User: The target is an ABM domain-containing protein from Pseudomonadota: MPAKSFIAQLRTRPEKRADLIALQCELKQLVFTHEPDVLVYELFQSDQDPDLFQVIATFRDEAAYEKHMQIDFHDRLVPGILACVAEDMQLDFYQSLS

The starting antibody Fv is: VH: QVQLQESGPGLVKPSETLSLTCTVSGFSVNFAKGHWVRQAPGKGLEWLGVIKLRAKTNYNTPFTSRLTISVDTSKNQFSLKLSSVTAADTAVYYCAREDWFYFVHWGQGTLVTVSS VL: EIVLTQSPDFQSVTPKEKVTITCRASQSVEVLLHWYQQKPDQSPKLLIKHASILQSGIPSRFSGSGSGTDFTLTINSLEAEDAATYYCQQGIGGRATFGQGTKLEIK

Predicted complex (target, then binder):
Amino acid sequence: MPAKSFIAQLRTRPEKRADLIALQCELKQLVFTHEPDVLVYELFQSDQDPDLFQVIATFRDEAAYEKHMQIDFHDRLVPGILACVAEDMQLDFYQSLS
Amino acid sequence: QVQLQESGPGLVKPSETLSLTCTVSGFSVNFAKGHWVRQAPGKGLEWLGVIKLRAKTNYNTPFTSRLTISVDTSKNQFSLKLSSVTAADTAVYYCAREDWFYFVHWGQGTLVTVSS
Amino acid sequence: EIVLTQSPDFQSVTPKEKVTITCRASQSVEVLLHWYQQKPDQSPKLLIKHASILQSGIPSRFSGSGSGTDFTLTINSLEAEDAATYYCQQGIGGRATFGQGTKLEIK
């Protein structure tokens, strides 16, 4: 029954910063509209580097994560998000302890 | 680690059905998009189709009437059936996993010859 | 349907020289264009993803550029091991399309 969490680190190309923010905000809104089993979904910008971002998410279980990764608006928005990055996205998984 | 491996008969008679299986390890077939790509001898890469969440498929247009891609979650496999084959279907067949709209992980490929 | 057209089809090249291969898409794929190397009897190997991002483990002499419809793969200071066939690929819309390939041979 463990929840599944990730932290994704994104470094934008400077000229794509606003585009990344807009696309990730749209994705967040669609997640909460359509995916009741996503418990946390937040986009953070580094105070130290305006081009460095983290997306933090917690899914109720593995099935919720799998659905998120293949749902139609994820397939629609993610190409544009990946077009904004300057380097590989880092995606790391975590367990919730509380 | 992530691995894919094609298996199936290397020789198929004309008009019969070509049947191949991709056995995967290091990930669940339920959580990935599985693709089939082929390459005729001396020719380029030709995408055949994909299977994804809830066994949804998308096929390259010339193959829509002959191609079936399916998944067996209990065996961690996905499969290809191509009906009514001719010599033009002789090729090396690859399975591959899509990561973010590109392919890092490929099977080693299996040659299928269509001959009487 | 998106068609990818590579140029040239074939090129005989000298070691240490700079090599440029182009890929043109029939409609915009933004930056979602990827490059592969394939040696005889081997599976394709990803070199560049999303137009310009080098895949882990690929030598830095490989680079990519472009967006929209026009893309370039560059090999700076070619090495003998780079003799291979190179393919571009796009994956928009739950489909994949490959260019026809560019074969590089060493003089």
């Amino acid at each position: 029954m463990p929840a599944k969490s990730f932290i994704a680190q994104l470094r934008t190309r400077p000229e794509k910063r606003a585009d990344l923010i807009a696309l990730q905000c749209e994705l967040k809104q669609l997640v909460f509209t359509h995916e009741p089993d996503v418990l946390v979904y937040e986009l953070f910008q580094s105070d130290q580097d305006p081009d460095l971002f983290q997306v933090i998410a917690t899914f109720r279980d593995e099935a919720a994560y799998e659905k998120h990764m293949q749902i139609d608006f994820h397939d629609r928005l993610v190409p544009g998000i990946l077009a904004c990055v300057a380097e590989d996205m880092q995606l790391d998984f975590y367990q919730s302890l509380s | 680690q992530v691995q894919l491996q094609e298996s199936g008969p290397g020789l198929v008679k004309p008009s019969e059905t070509l049947s191949l299986t991709c056995t995967v390890s290091g990930f669940s077939v339920n959580f990935a998009k599985g693709h089939w790509v082929r390459q005729a001898p001396g020719k380029g890469l030709e995408w055949l189709g994909v299977i994804k969440l809830r066994a949804k498929t998308n096929y390259n247009t010339p193959f829509t009437s002959r191609l079936t891609i399916s998944v067996d979650t209990s065996k961690n496999q996905f499969s290809l059936k191509l009906s009514s084959v001719t010599a033009a279907d002789t090729a090396v067949y690859y399975c591959a996993r899509e990561d973010w709209f590109y392919f890092v992980h490929w099977g080693q490929g299996t040659l299928v010859t269509v001959s009487s | 349907e998106i068609v990818l057209t590579q140029s040239p089809d074939f090129q005989s090249v000298t070691p240490k020289e700079k090599v440029t291969i182009t890929c043109r898409a029939s409609q915009s794929v933004e930056v979602l264009l990827h490059w592969y190397q394939q040696k005889p009897d081997q599976s394709p190997k990803l070199l560049i993803k999303h137009a310009s991002i080098l895949q882990s483990g690929i030598p830095s002499r490989f680079s990519g550029s472009g967006s929209g419809t026009d893309f370039t793969l560059t090999i700076n200071s070619l090495e003998a091991e780079d003799a291979a066939t190179y393919y571009c690929q796009q994956g928009i819309g739950g489909r994949a399309t490959f260019g026809q390939g560019t074969k590089l041979e060493i003089k």

Where is the site?

Reply: It covers helical target residues between Glu66 and Ala83, a loop from Val85 to Met89, and Leu91 on a strand. Every structure and binding outcome here is predicted, and none is measured. Numbering runs sequentially along each chain.

User: What does light-chain K49H do?

Reply: It ranks lower than the start, which remains the current lead. Light-chain Lys49, a framework residue, forms a salt bridge with target Asp88. The variant cannot be placed reliably, but a shorter, mostly neutral histidine probably loses that pairing.

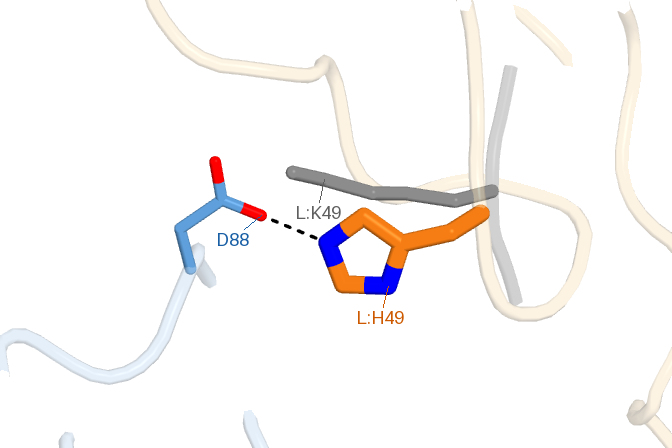
Light-chain K49H beside target Asp88, with the old side chain gray, the new one orange and the target blue. Each close-up shows one of several predicted models, with close polar atoms joined by dashes; some don't hold up in repeat predictions, and the text doesn't count them.

User: And heavy-chain N30D?

Reply: The change is predicted to be neutral and is not kept. In CDR-H1, asparagine only grazes target Glu66 and Gln70, and aspartate grazes just Gln70.

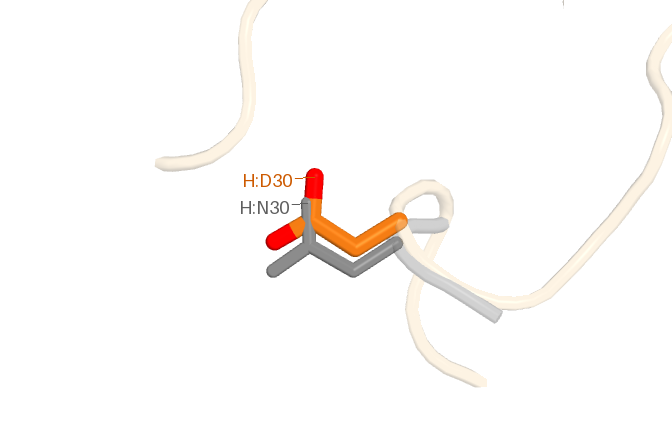
Heavy-chain N30D, with no target residue near enough to draw.

User: What about heavy-chain A32S?

Reply: It ranks about level, so alanine stays. This CDR-H1 residue brushes target Gln70, and the serine variant's pose is too uncertain to interpret.

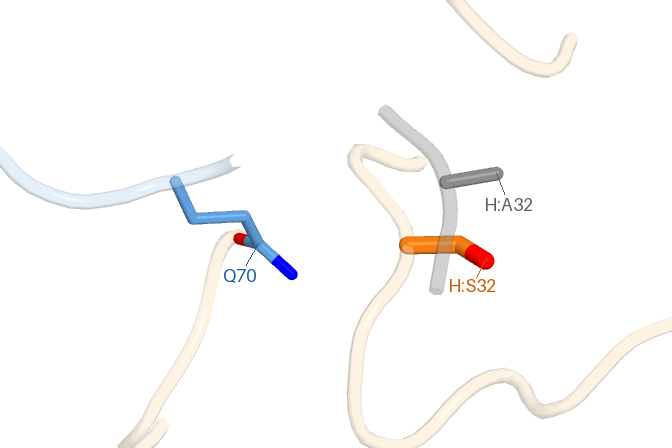
Heavy-chain A32S beside target Gln70.

User: How do heavy-chain N30Q and F101Y fare with light-chain L32K and H50L?

Reply: Together they are predicted to be deleterious and are dropped. In the current lead, heavy-chain Phe101 and light-chain Leu32 and His50 collectively cover target Val78, Pro79 and Leu82. Added polarity may suit that nonpolar patch poorly, but the pose is unreliable and no single change can be blamed.

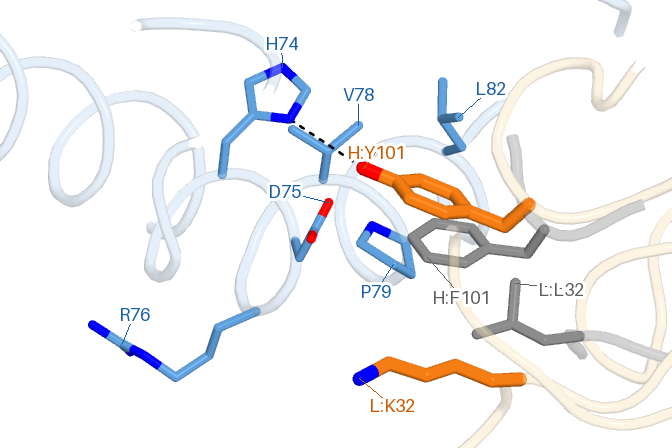
Heavy-chain F101Y and light-chain L32K near target Val78, Pro79 and Leu82.

User: What happens with heavy-chain F31A?

Reply: It is predicted to bind far more tightly and becomes the current lead. Phenylalanine in CDR-H1 rests against target Glu62 and Glu66, whereas alanine meets only Glu66. Heavy-chain Asn30 and Lys52 gain hydrogen bonds to target Gln70, and Lys52 gains a salt bridge to target Asp75. Removing a bulky ring from an acidic surface may let the loops settle closer.

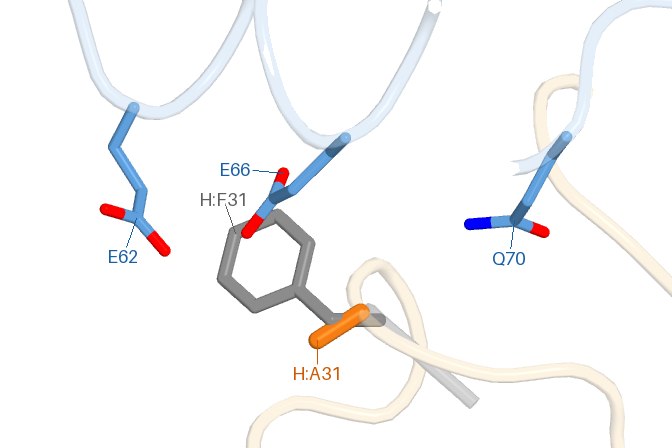
Heavy-chain F31A with target Glu62, Glu66 and Gln70.

User: And light-chain L32F?

Reply: This variant ranks far lower, so leucine stays. In CDR-L1, it lies against target Pro79. The larger ring may not fit there, though no dependable pose confirms this.

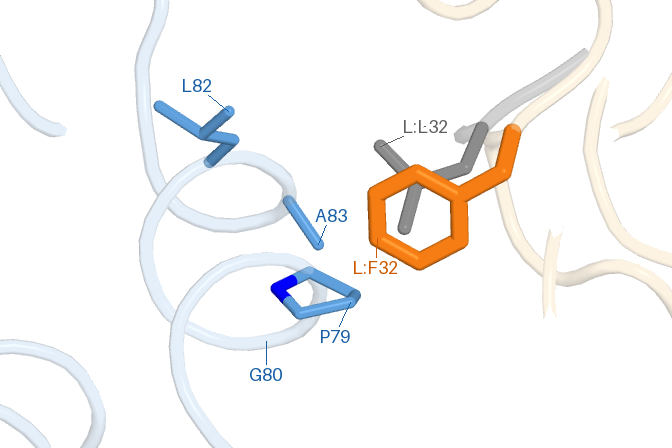
Light-chain L32F near target Pro79, Leu82 and Ala83.

User: How does light-chain E30L fare?

Reply: The modelled interface improves, and the change is kept. Glutamate in CDR-L1 only skims target Ala83, while leucine packs against target Pro79, plausibly a better match for that nonpolar ring. A close approach between two positive residues, heavy-chain Arg54 and target Lys67, also disappears.

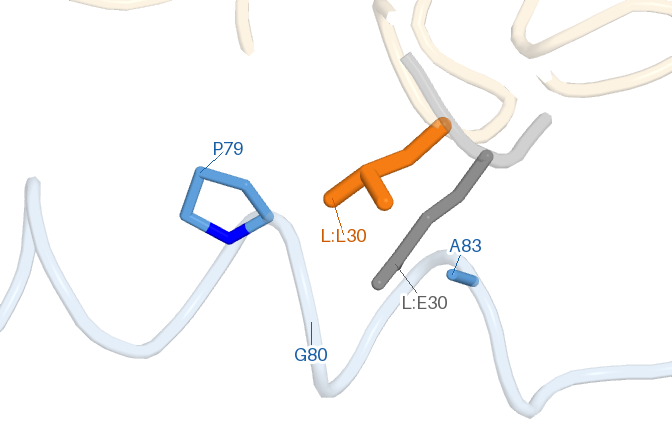
Light-chain E30L with target Pro79, Gly80 and Ala83.

User: What about heavy-chain F101R?

Reply: It is expected to be a weaker binder and is set aside. Phenylalanine in CDR-H3 covers target Val78, Pro79 and Leu82. Arginine retains only Pro79 of these and hydrogen-bonds to the backbone of target Asp75, while heavy-chain Lys52 loses its salt bridge to that aspartate. The new bond apparently cannot repay those losses.

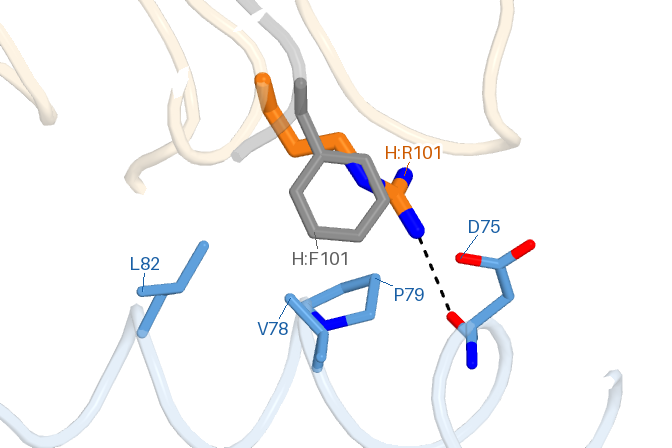
Heavy-chain F101R with target Asp75, Val78, Pro79 and Leu82.

User: What comes of heavy-chain S28K, A31H and W100L with light-chain L32D?

Reply: The modelled interface deteriorates sharply, and none is kept. Heavy-chain Trp100 in CDR-H3 contacts target Met69, His74, Val78 and Met89, whereas leucine scarcely reaches the latter two. Light-chain Asp32 loses the contact with target Pro79. Lost packing probably outweighs new hydrogen bonds from heavy-chain His31 to target Glu62 and Glu66, although the trial isolates no change.

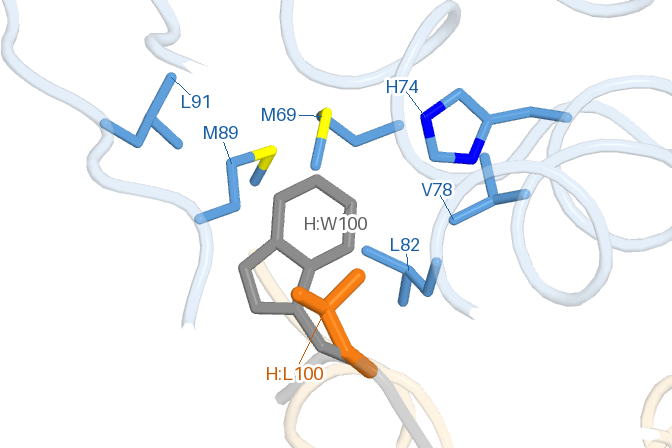
Heavy-chain W100L among target Met69, His74, Val78 and Met89.

User: And light-chain I53F?

Reply: It ranks higher and becomes the current lead. Isoleucine in CDR-L2 contacts target Glu87 and Asp88, and phenylalanine extends this to Val85 and Ala86. Light-chain Val31 also gains contact with target Leu82. The broad ring seems to cover this loop better.

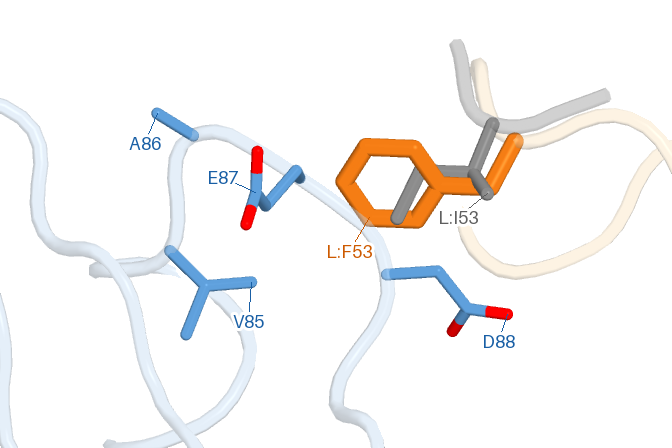
Light-chain I53F along target Val85 to Asp88.

User: What does light-chain F53L do?

Reply: It is predicted to bind more weakly, so phenylalanine stays. Contact shrinks back to target Glu87 and Asp88, and light-chain Val31 loses target Leu82, supporting the case for a ring.

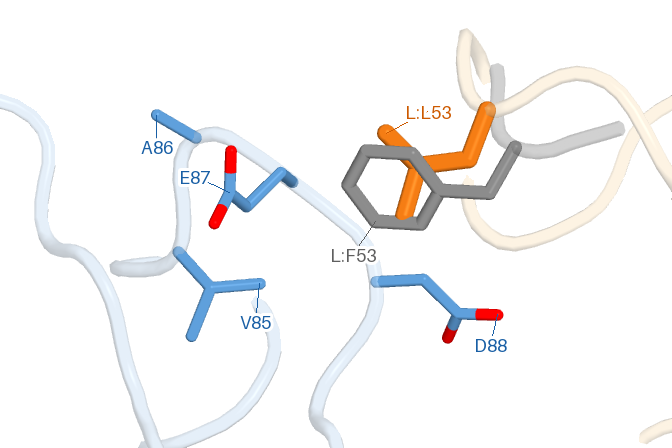
Light-chain F53L along target Val85 to Asp88.

User: How about heavy-chain A31S, A32S and W100M with light-chain R95I?

Reply: The combination ranks lower and is dropped. Heavy-chain Trp100 by now also reaches target Leu91, but methionine makes only glancing contacts in that pocket. Both serines touch the target lightly, and light-chain position 95 makes no lasting contact. Losing tryptophan is a plausible cause, though unproven.

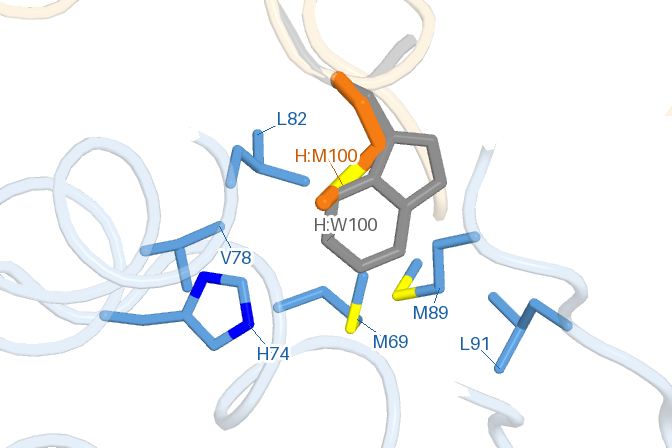
Heavy-chain W100M among target Met69, Val78, Met89 and Leu91.

User: And heavy-chain R54G?

Reply: Predicted binding is essentially unchanged, and the current lead stands. Neither residue at this CDR-H2 position engages the target consistently.

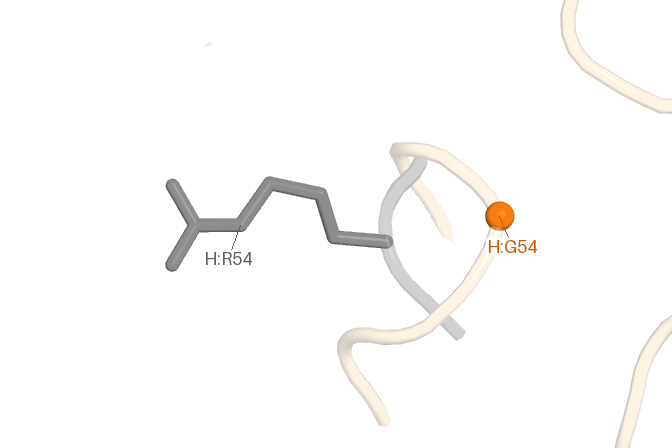
Heavy-chain R54G, with no target residue near enough to draw.

User: What about heavy-chain N30T?

Reply: It ranks about the same and is not adopted. Threonine preserves the backbone hydrogen bond with target Gln70 and adds a hydrogen bond to target Glu66. The contacts do not explain why this brings no gain.

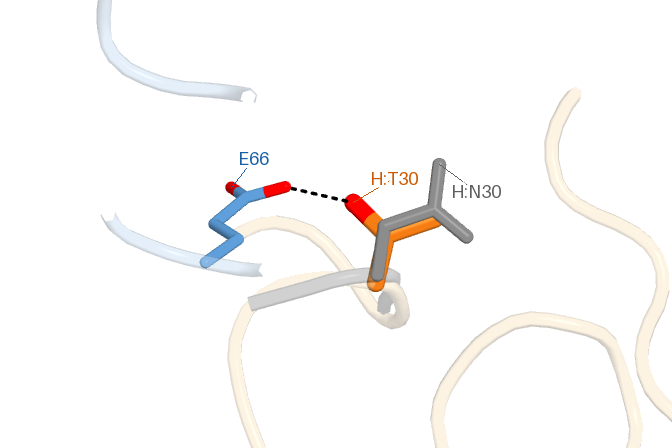
Heavy-chain N30T beside target Glu66.

User: How do heavy-chain G34K and R54G fare with light-chain L32I and I92Y?

Reply: The set is predicted to be beneficial, and all four are carried forward. Light-chain Tyr92 in CDR-L3 reaches target Pro79, which isoleucine there does not, and light-chain Ile32 preserves contact with that proline. Neither heavy-chain position contacts the target steadily, before or after. Added packing may explain the gain, but only R54G has a trial of its own, where it is neutral.

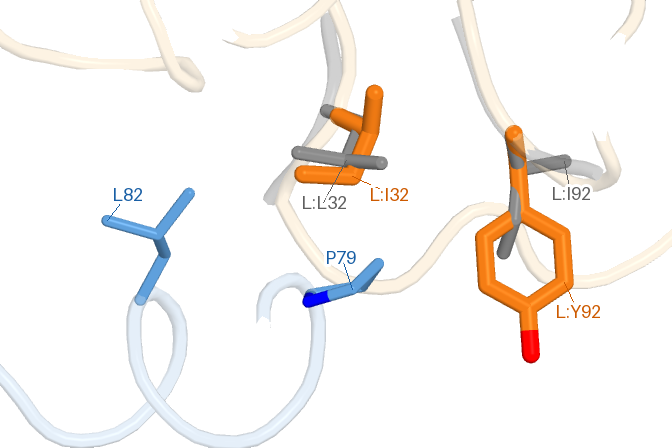
Light-chain L32I and I92Y with target Pro79 and Leu82.

User: And light-chain F53Y?

Reply: It is expected to bind about equally well, so phenylalanine remains. Tyrosine still lies against target Glu87 and Asp88, trading contact with Val85 and Ala86 for a hydrogen bond to the Glu87 backbone. These effects may cancel.

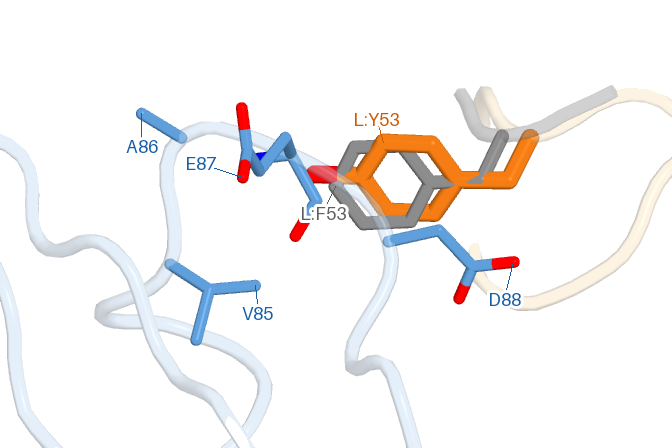
Light-chain F53Y along target Val85 to Asp88.

User: What does heavy-chain S28R do?

Reply: It is predicted to be neutral and is not kept. Serine in CDR-H1 hardly reaches target Glu66, while arginine forms a salt bridge with it. The cost of ordering and desolvating a long side chain may offset the attraction.

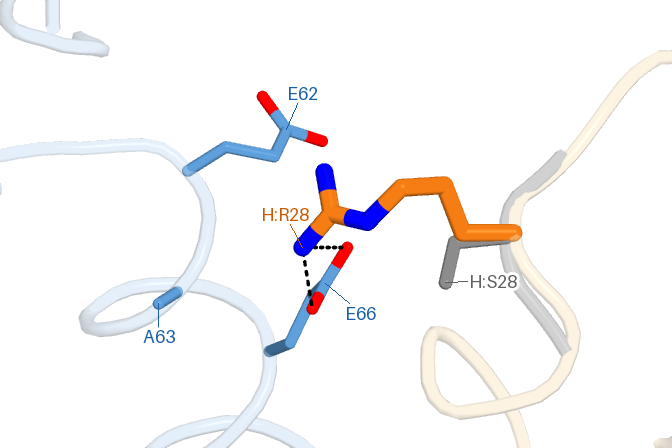
Heavy-chain S28R with target Glu62, Ala63 and Glu66.

User: Which design is best overall?

Reply: The current lead, which ranks far higher than the start. It carries heavy-chain F31A, G34K and R54G with light-chain E30L, L32I, I53F and I92Y.

Its sequence is: VH: QVQLQESGPGLVKPSETLSLTCTVSGFSVNAAKKHWVRQAPGKGLEWLGVIKLGAKTNYNTPFTSRLTISVDTSKNQFSLKLSSVTAADTAVYYCAREDWFYFVHWGQGTLVTVSS VL: EIVLTQSPDFQSVTPKEKVTITCRASQSVLVILHWYQQKPDQSPKLLIKHASFLQSGIPSRFSGSGSGTDFTLTINSLEAEDAATYYCQQGYGGRATFGQGTKLEIK

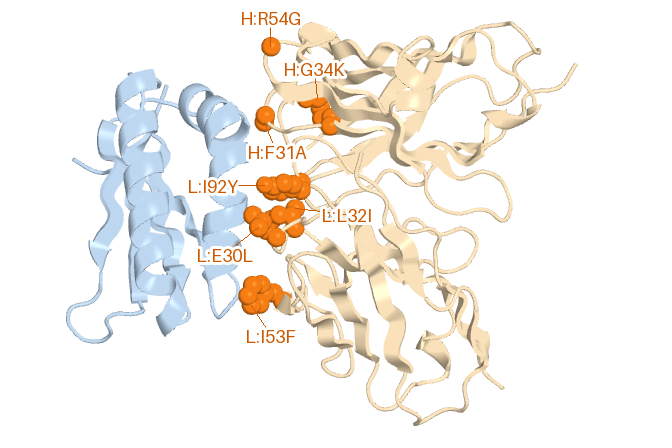
The final complex, with the target pale blue, the binder pale orange and side chains that differ from the start as orange spheres.

User: What does this target want from a binder?

Reply: The predictions favor an aromatic core, with heavy-chain Trp100 among target Met69, His74, Val78, Met89 and Leu91, and heavy-chain Phe101 over target Val78, Pro79 and Leu82. They favor surrounding target Pro79 with light-chain Leu30, leucine or isoleucine at 32, and possibly Tyr92. Light-chain position 53 prefers phenylalanine or tyrosine against the target loop, while heavy-chain position 31 does much better with a small alanine than with phenylalanine.

Around that core, the favored design pairs heavy-chain Lys33 and Lys52 with target Asp75, Lys52 also with target Asp72, and light-chain Lys49 with target Asp88.

The predictions argue against phenylalanine at light-chain 32, histidine at light-chain 49 and arginine at heavy-chain 101. Shrinking heavy-chain Trp100 or putting a charge at light-chain 32 also looks unfavorable, though that evidence comes only from combined changes. Extra polar bonds to target Glu66 bring no clear predicted gain.